Mutating a minibinder against 6-carboxy-5,6,7,8-tetrahydropterin synthase

The starting design is a helical minibinder of 94 residues, and the model cannot place it with any confidence on its target, bacterial 6-carboxy-5,6,7,8-tetrahydropterin synthase. The structures and binding changes described here are all computational predictions, with no experimental observation behind them.

Target sequence: MTSEVQKAGRPVALLTRQESFSAAHRLWADSLSDAENRALYGPCANEYGHGHDYVLEVTVKGAIDPATGMVINLTDLRDAMRELVVSHVDHHHLNHDVAICKGLNPTTENLAVLFWDRLGTRFPGLLDEVRLRETPKNWVVYRGERT

Starting design: SEAIDRLLELLAEGNYVREAEEFVEFEAERPGFAERVAREMKRLAESADEETHQGITAVKVELYRYLRKNGGPVDDRIRSLDDALRAVQRAKAQ

The predicted pose of the binder on its target:
């Protein structure tokens, strides 16, 4: 029974790799007054920044290759996450030090979209989810949807 | 030691980023600075609320920025601080 199912199609799996980084940022919307920004963002509007220990989780989805037993090589996913995201942001100020964030209000939401777009260039059609955890209790999930 | 104690008090009071930048720039060249900061920040972070923990993380980032600007690659002392602070944050995530 189970061996015959393999002939009808390949199993599909989701793989997730986690990487951590630390960064400082300031949240500010140029279209709002100073008072509105401080009311909206609170401590995150501080001129000198606010620090977080982020956890980035990237999930890919694909058929298991019967020759290798893998959807993709998890080492390739790790290396891409480090090359395309973590090495640019880790222990930097996102508003000042980080070219890939230039012009971006570095909210958790905007960062998740940025990281999705960058990783998608390496894994076209395979990304299922970017999850970016800003604090122990707060995270954003982005799955590539646009309106 | 007295300077480190003052830095940790400022972090607990929530006025952490500007004063932390100044202390890091002044103290980073003293022998044993990173080890002392790592020890005291770990102690503080174990009892700190989320706002104080975020301030401690900002100080860590400023120290890395200073060393990158003036000392090149981050050494093992700073990586040890990084590991300690992240471990405390994970423990609080339950």
């Amino acid at each position: 029974m189970t061996s015959e199912v393999q002939k009808a199609g390949r199993p599909v799996a989701l793989l997730t790799r986690q990487e951590s980084f630390s960064a400082a940022h300031r949240l500010w919307a140029d279209s709002l007054s100073d008072a509105e920004n401080r009311a909206l963002y609170g401590p995150c509007a501080n001129e000198y920044g606010h620090g977080h220990d982020y956890v980035l989780e990237v999930t890919v989805k694909g058929a298991i290759d019967p020759a290798t037993g893998m959807v993709i090589n998890l080492t390739d996913l790790r290396d891409a996450m480090r090359e395309l995201v973590v090495s640019h942001v880790d222990h930097h100020h996102l508003n000042h030090d980080v070219a890939i964030c230039k012009g971006l209000n570095p909210t958790t939401e905007n960062l998740a979209v940025l990281f999705w777009d960058r990783l998608g260039t390496r894994f076209p059609g395979l990304l299922d989810e970017v999850r970016l955890r800003e604090t122990p209790k707060n995270w954003v999930v982005y799955r590539g949807e646009r309106t | 030691s007295e300077a480190i104690d003052r830095l940790l008090e400022l972090l607990a009071e929530g006025n952490y980023v500007r004063e932390a930048e100044e202390f890091v720039e002044f103290e980073a060249e003293r022998p044993g600075f990173a080890e002392r900061v790592a020890r005291e920040m770990k102690r503080l972070a174990e009892s700190a609320d989320e706002e104080t923990h975020q301030g401690i993380t900002a100080v860590k980032v400023e120290l890395y920025r200073y060393l990158r600007k003036n000392g090149g690659p981050v050494d093992d002392r700073i990586r040890s601080l990084d590991d300690a602070l992240r471990a405390v944050q994970r423990a609080k995530a339950q």

Mutations are always in the binder, and each round is compared with the parent sequence, the best design up to that point.

Round 1 tries R68H/R86T, removing arginines from helices 4 and 5. Without a settled pose, neither has known contacts. The predicted effect is negative. The variant cannot be placed either, so there is no structural explanation to offer.

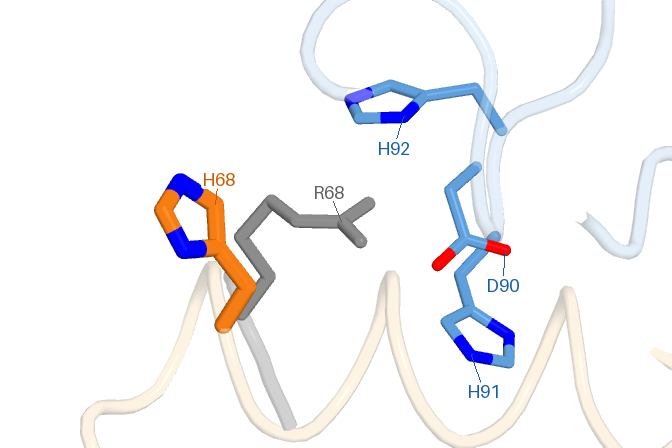
R68H near target D90, H91 and H92, with the old side chain in gray, the new one in orange and the target's residues in blue. Dashes in these pictures mark polar contacts in a single prediction; the text goes by what most predictions agree on, which may be fewer bonds.

Round 2 makes E21H/K92R, in helices 2 and 5 of the same unplaced design. The pair is expected to help and becomes the parent sequence. A pose emerges, with binder R92 against target P136, while binder H21 makes no consistent contact. Arginine's flat guanidinium may suit the proline ring, though losing the glutamate could matter too.

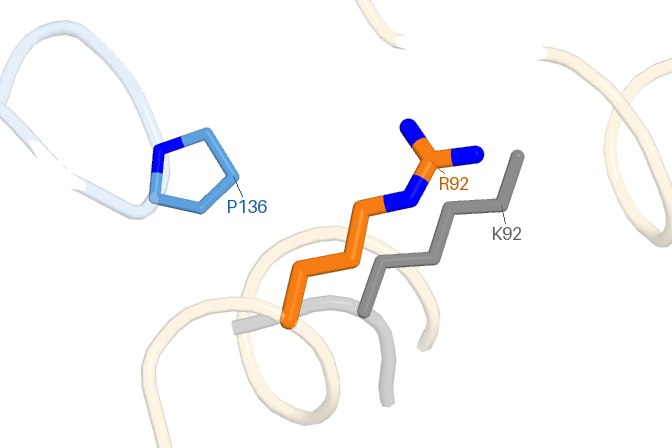
K92R beside target P136.

In round 3, V17E/Y64G changes a loop valine resting on target Y48 and a helix 4 tyrosine lying against target H91. The predicted effect is strongly negative, and the pose dissolves. Glycine removes the aromatic ring and tends to weaken a helix, while the new glutamate may be unwelcome near target E47.

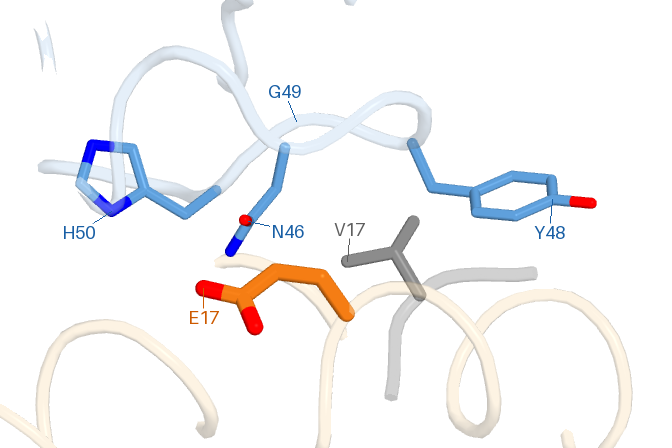
V17E with target N46, Y48, G49 and H50.

Round 4 tests V17S/Q89S. Binder V17 leans on target Y48, and Q89, in helix 5, hydrogen-bonds to the backbone of target D53 and touches target P136. This is expected to help greatly, and both serines are carried forward. S17 only grazes Y48, while S89 hydrogen-bonds to D53. Binder Y16 now settles on target Y48, and binder Q54 on target H50. Smaller side chains plausibly let the surfaces fit more closely.

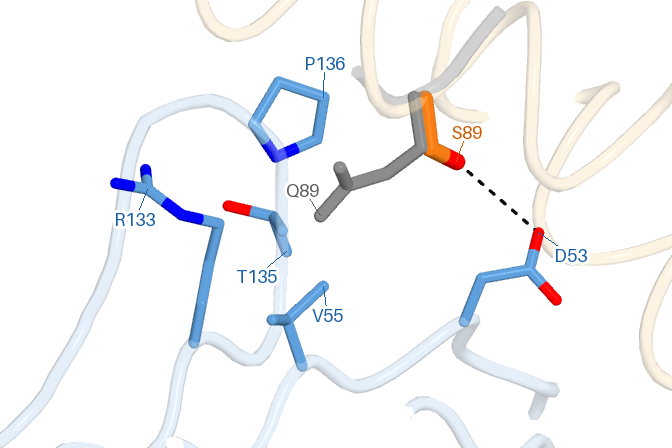
Q89S among target D53, V55, R133, T135 and P136.

Round 5 introduces Q54L/R65A in helix 4. Binder Q54 hydrogen-bonds to target H50, lies against H50 and H52, and pairs its backbone with that of target G51. Binder R65 contacts target H93 and forms a salt bridge with target D97. The mutations are expected to hurt badly, and no reliable pose remains. Neither new side chain can make polar bonds, which probably costs the helix its anchoring.

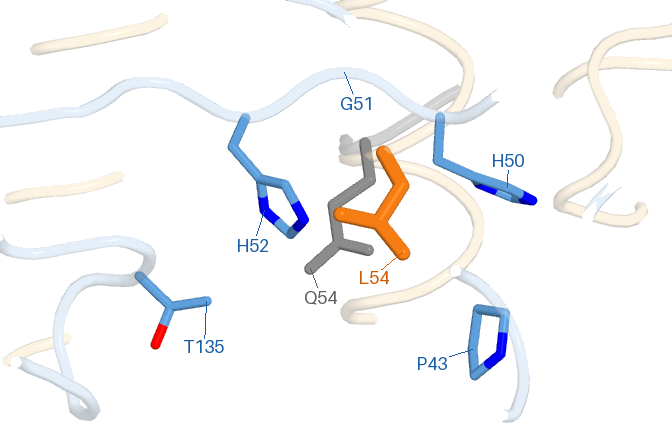
Q54L with target P43, H50, G51, H52 and T135.

Round 6 is Y16F/K60G. Binder Y16 rests on target Y48 and hydrogen-bonds through its backbone to target N46. K60, in helix 4, hydrogen-bonds to target S22, forms a salt bridge with target D53 and touches target H91. The predicted effect is large and negative. F16 preserves the tyrosine's contacts, but G60 has none, and binder R68 lets go of target H91 and H92. Some new packing appears elsewhere, yet the glycine within the helix looks the likelier problem.

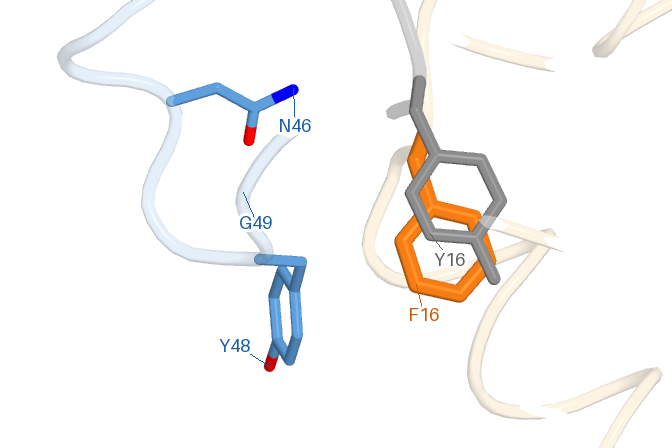
Y16F with target N46, Y48 and G49.

Round 7 puts D82E/L85Q into helix 5. Binder D82 hydrogen-bonds to target H91 and sits near the like charge of target D53, which binder L85 just brushes. The pair is expected to hurt substantially. E82 loses the hydrogen bond, Q85 only skims target S22 and D53, and binder R86 comes away from target F21 and S22. The longer acid may not fit the geometry here.

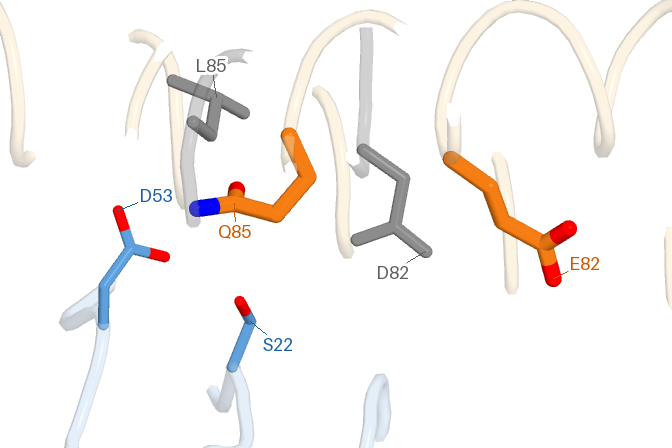
D82E/L85Q near target S22 and D53, with the old binder laid onto the new pose.

Round 8 reverses charges with K60D/R90E. Binder K60 engages target S22, D53 and H91, whereas R90, in helix 5, has no regular partner. The predicted effect is positive, and this becomes the parent sequence. Binder D60 hydrogen-bonds to target H91, and binder E90 forms a salt bridge with target R133. Turning a like charge near R133 into an opposite one is a plausible gain, and the lysine's salt bridge proves dispensable in this combination.

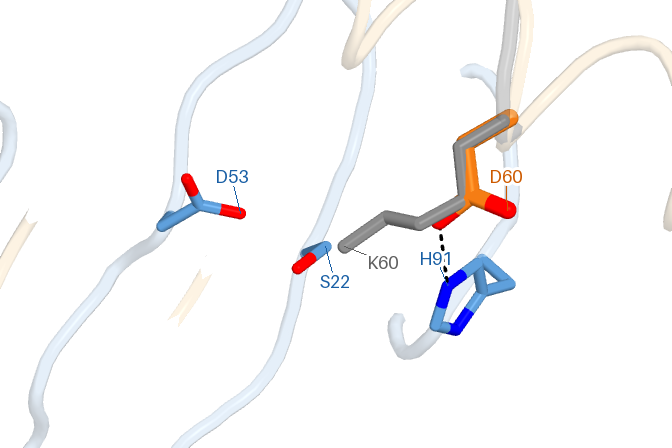
K60D with target S22, D53 and H91.

Round 9 tries Y16E/H53L. Binder Y16 contacts target N46 and Y48, and binder H53, in helix 4, hydrogen-bonds to target D53. A strongly negative effect is predicted. Both positions disengage, and the salt bridges from binder R68 to target D97 and binder E90 to target R133 disappear. Glutamate probably cannot replace a ring against Y48, and leucine offers the aspartate no hydrogen bond.

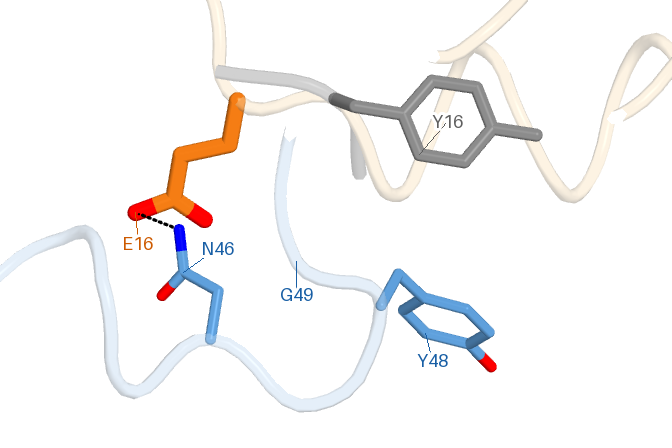
Y16E with target N46, Y48 and G49.

In round 10 the mutations are H21E/R86E. Binder H21 by now lies against target Y48, while binder R86 runs along target S20 and D53 and hydrogen-bonds to target S22. They are expected to hurt severely, and the model no longer finds a convincing pose. Each probably brings an acid close to a target acid, E47 for the first and D53 for the second.

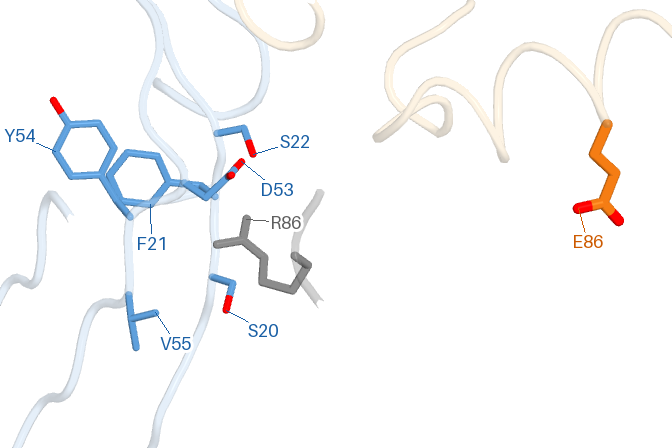
R86E with target S20, F21, S22, D53 and Y54, with the variant laid onto the earlier design's pose.

Round 11 makes E50K/D60E in helix 4, where binder E50 touches target P136 and D60 hydrogen-bonds to target H91. The predicted effect is negative by a wide margin. K50 leaves the proline, while E60 keeps its bond to H91. However, binder D82 loses its own bond to that histidine, and binder H53 loses target D53, although binder R92 gains a salt bridge there. The longer acid may crowd H91, or the lysine may be repelled by target K137.

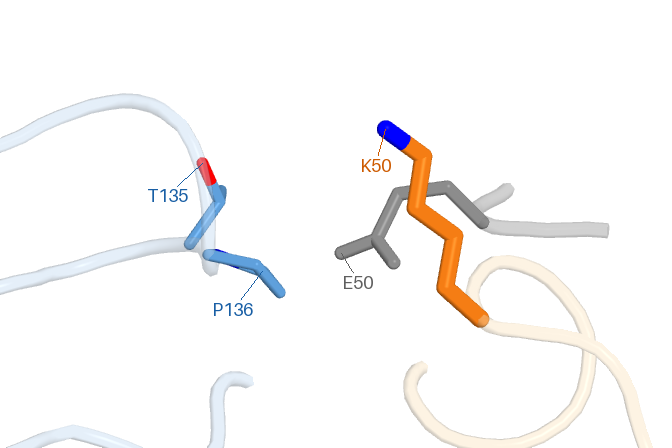
E50K with target T135 and P136.

Round 12 tests E90T/A93D in helix 5. Binder E90 pairs with target R133, and binder A93 sits against target P136. The change is expected to hurt a great deal. Neither replacement holds a contact, and binder E50 also slips off P136. Threonine cannot supply the salt bridge, and aspartate is probably a poor match for the nonpolar proline ring.

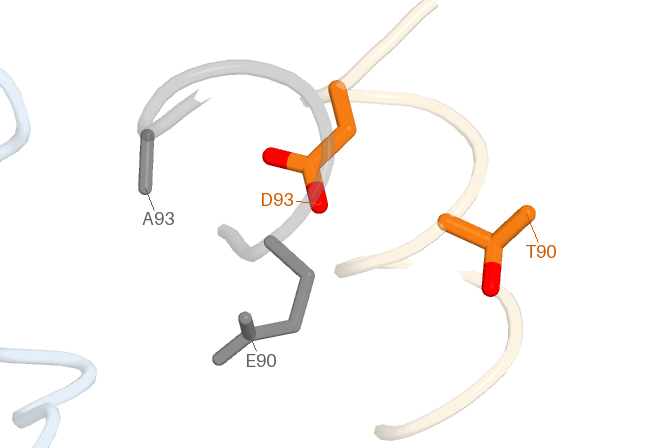
E90T/A93D, with the old binder laid onto the new pose and no target residue near enough to draw.

Round 13 brings Q54K/S89F. Binder Q54 lies along target H50, G51 and H52, hydrogen-bonding to H50 and the G51 backbone, and binder S89 rests against target D53. The predicted effect is sharply negative. K54 keeps the backbone pairing but loses the bond to H50. F89 spreads over target D53, V55, R133, T135 and P136, while the salt bridges of binder R68 and E90 break. The bulky ring may prop the surfaces apart despite touching more of the target.

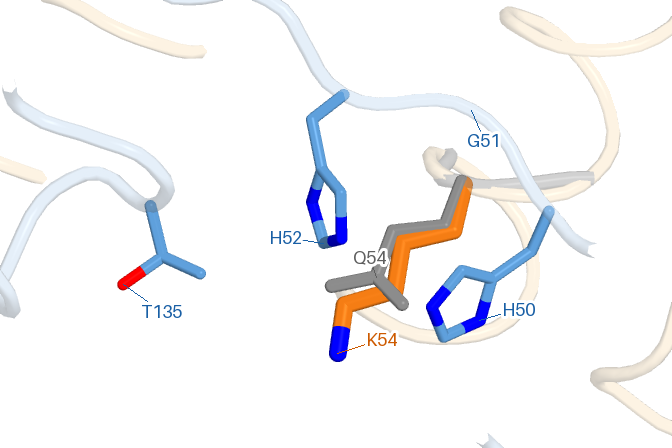
Q54K with target H50, G51, H52 and T135.

Round 14 is R18K/R68V. Binder R18, in helix 2, forms a salt bridge with target E47 and both hydrogen-bonds to and lies on target Y48. Binder R68 reaches the backbone of target H91, the side of target H92 and the charge of target D97. The pair is expected to hurt heavily. K18 keeps only the packing on Y48, V68 makes no lasting contact, and binder E90 loses target R133. Arginine's reach and multiple hydrogen-bond donors seem hard to replace, even with the same charge.

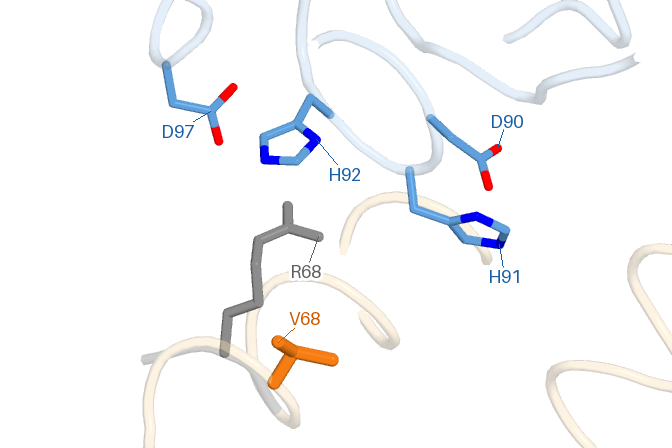
R68V with target D90, H91, H92 and D97.

Round 15 combines R18P/A58T. Binder R18 holds target E47 and Y48, and A58, in helix 4, sits against target H50. The predicted effect is negative. P18 still touches Y48 but has no polar bonds. T58 hydrogen-bonds to the backbone of target G51 while binder Q54 loses its pairing there, so the new bond may merely displace an existing one.

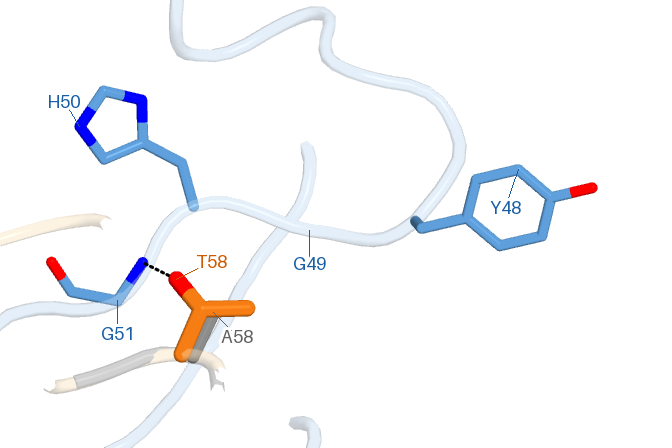
A58T with target Y48, G49, H50 and G51.

Round 16 pairs R18K/R86E, changing the arginine at target E47 and Y48 and the one at target S20, S22 and D53. This is expected to hurt considerably. K18 again only rests on Y48, and E86 finds no partner. Binder E50, R68 and D82 lose contacts too, suggesting that the whole interface loosens.

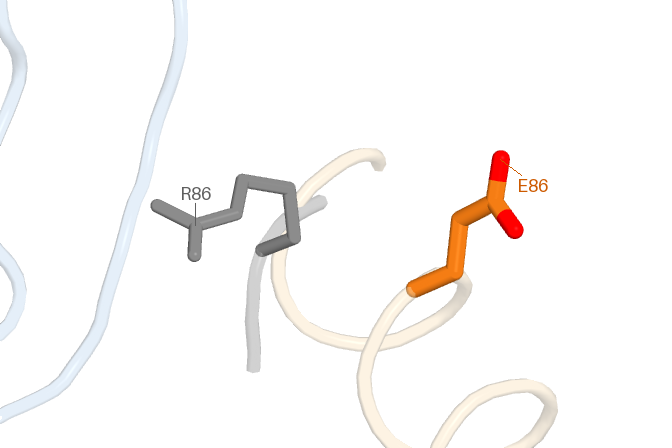
R86E, with the old binder laid onto the new pose and no target residue near enough to draw.

Round 17 tries F23I/T57V. Binder F23, in helix 2, has no consistent target contact, and T57, in helix 4, lies against target G51 and H52. The predicted effect is positive, and both are kept. I23 stays off the target and V57 touches the same residues, so the contacts do not explain the gain. Exchanging a hydroxyl for a methyl may suit a covered site, or the binder's own packing may improve.

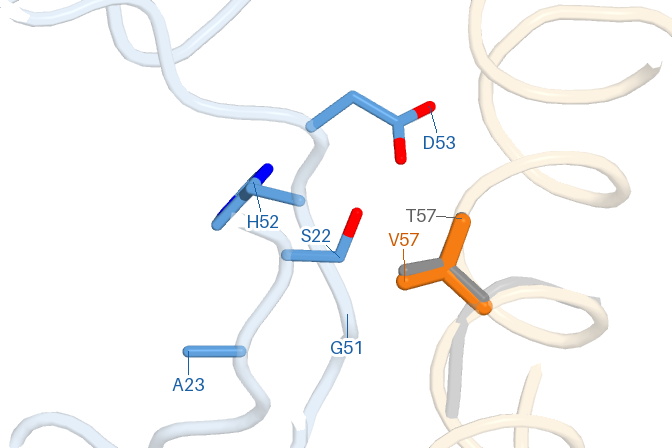
T57V with target S22, A23, G51, H52 and D53.

That variant is the best of the run, carrying V17S/E21H/F23I/T57V/K60D/Q89S/R90E/K92R. Its modelled interface is confident, and the predicted effect relative to the start is strongly positive.

Final design: SEAIDRLLELLAEGNYSREAHEIVEFEAERPGFAERVAREMKRLAESADEETHQGIVAVDVELYRYLRKNGGPVDDRIRSLDDALRAVSEARAQ

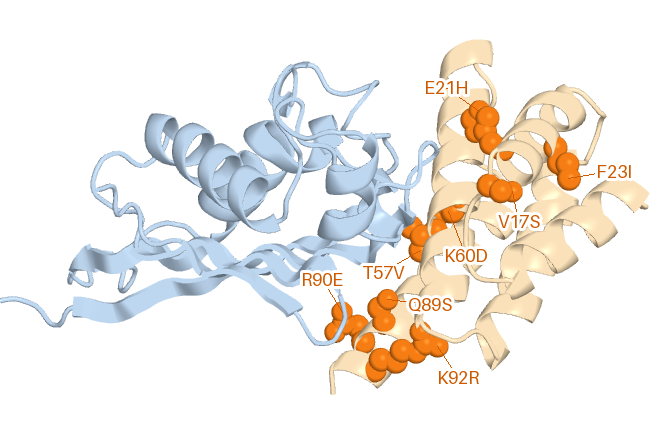
The final complex, with the target in pale blue, the binder in pale orange and side chains that differ from the start as orange spheres.

Because the mutations came in pairs, the preference at any single position is an inference. At the target's N46 to Y48 loop, the predictions favor binder Y16 and H21 as rings against Y48, a small serine at 17, and R18 to reach E47. Along target H50 to D53, they favor binder H53 and Q54 for hydrogen bonding, with compact, nonpolar V57 and A58. The target's H91 to H93 stretch is met by the short acids D60 and D82 and by the packing of V61 and Y64, while binder R65 and R68 pair with target D97.

On helix 5, the predictions favor R86 across target S20 to S22, a small S89 at target D53, and E90 opposite target R133. Target P136 is covered by binder E50, R92 and A93. The changes to avoid, on these predictions, are glycine in helix 4, replacing the arginines at 18, 65, 68 or 86, acids at 16, 17, 21, 86 or 93, longer acids at 60 or 82, and bulk at 89.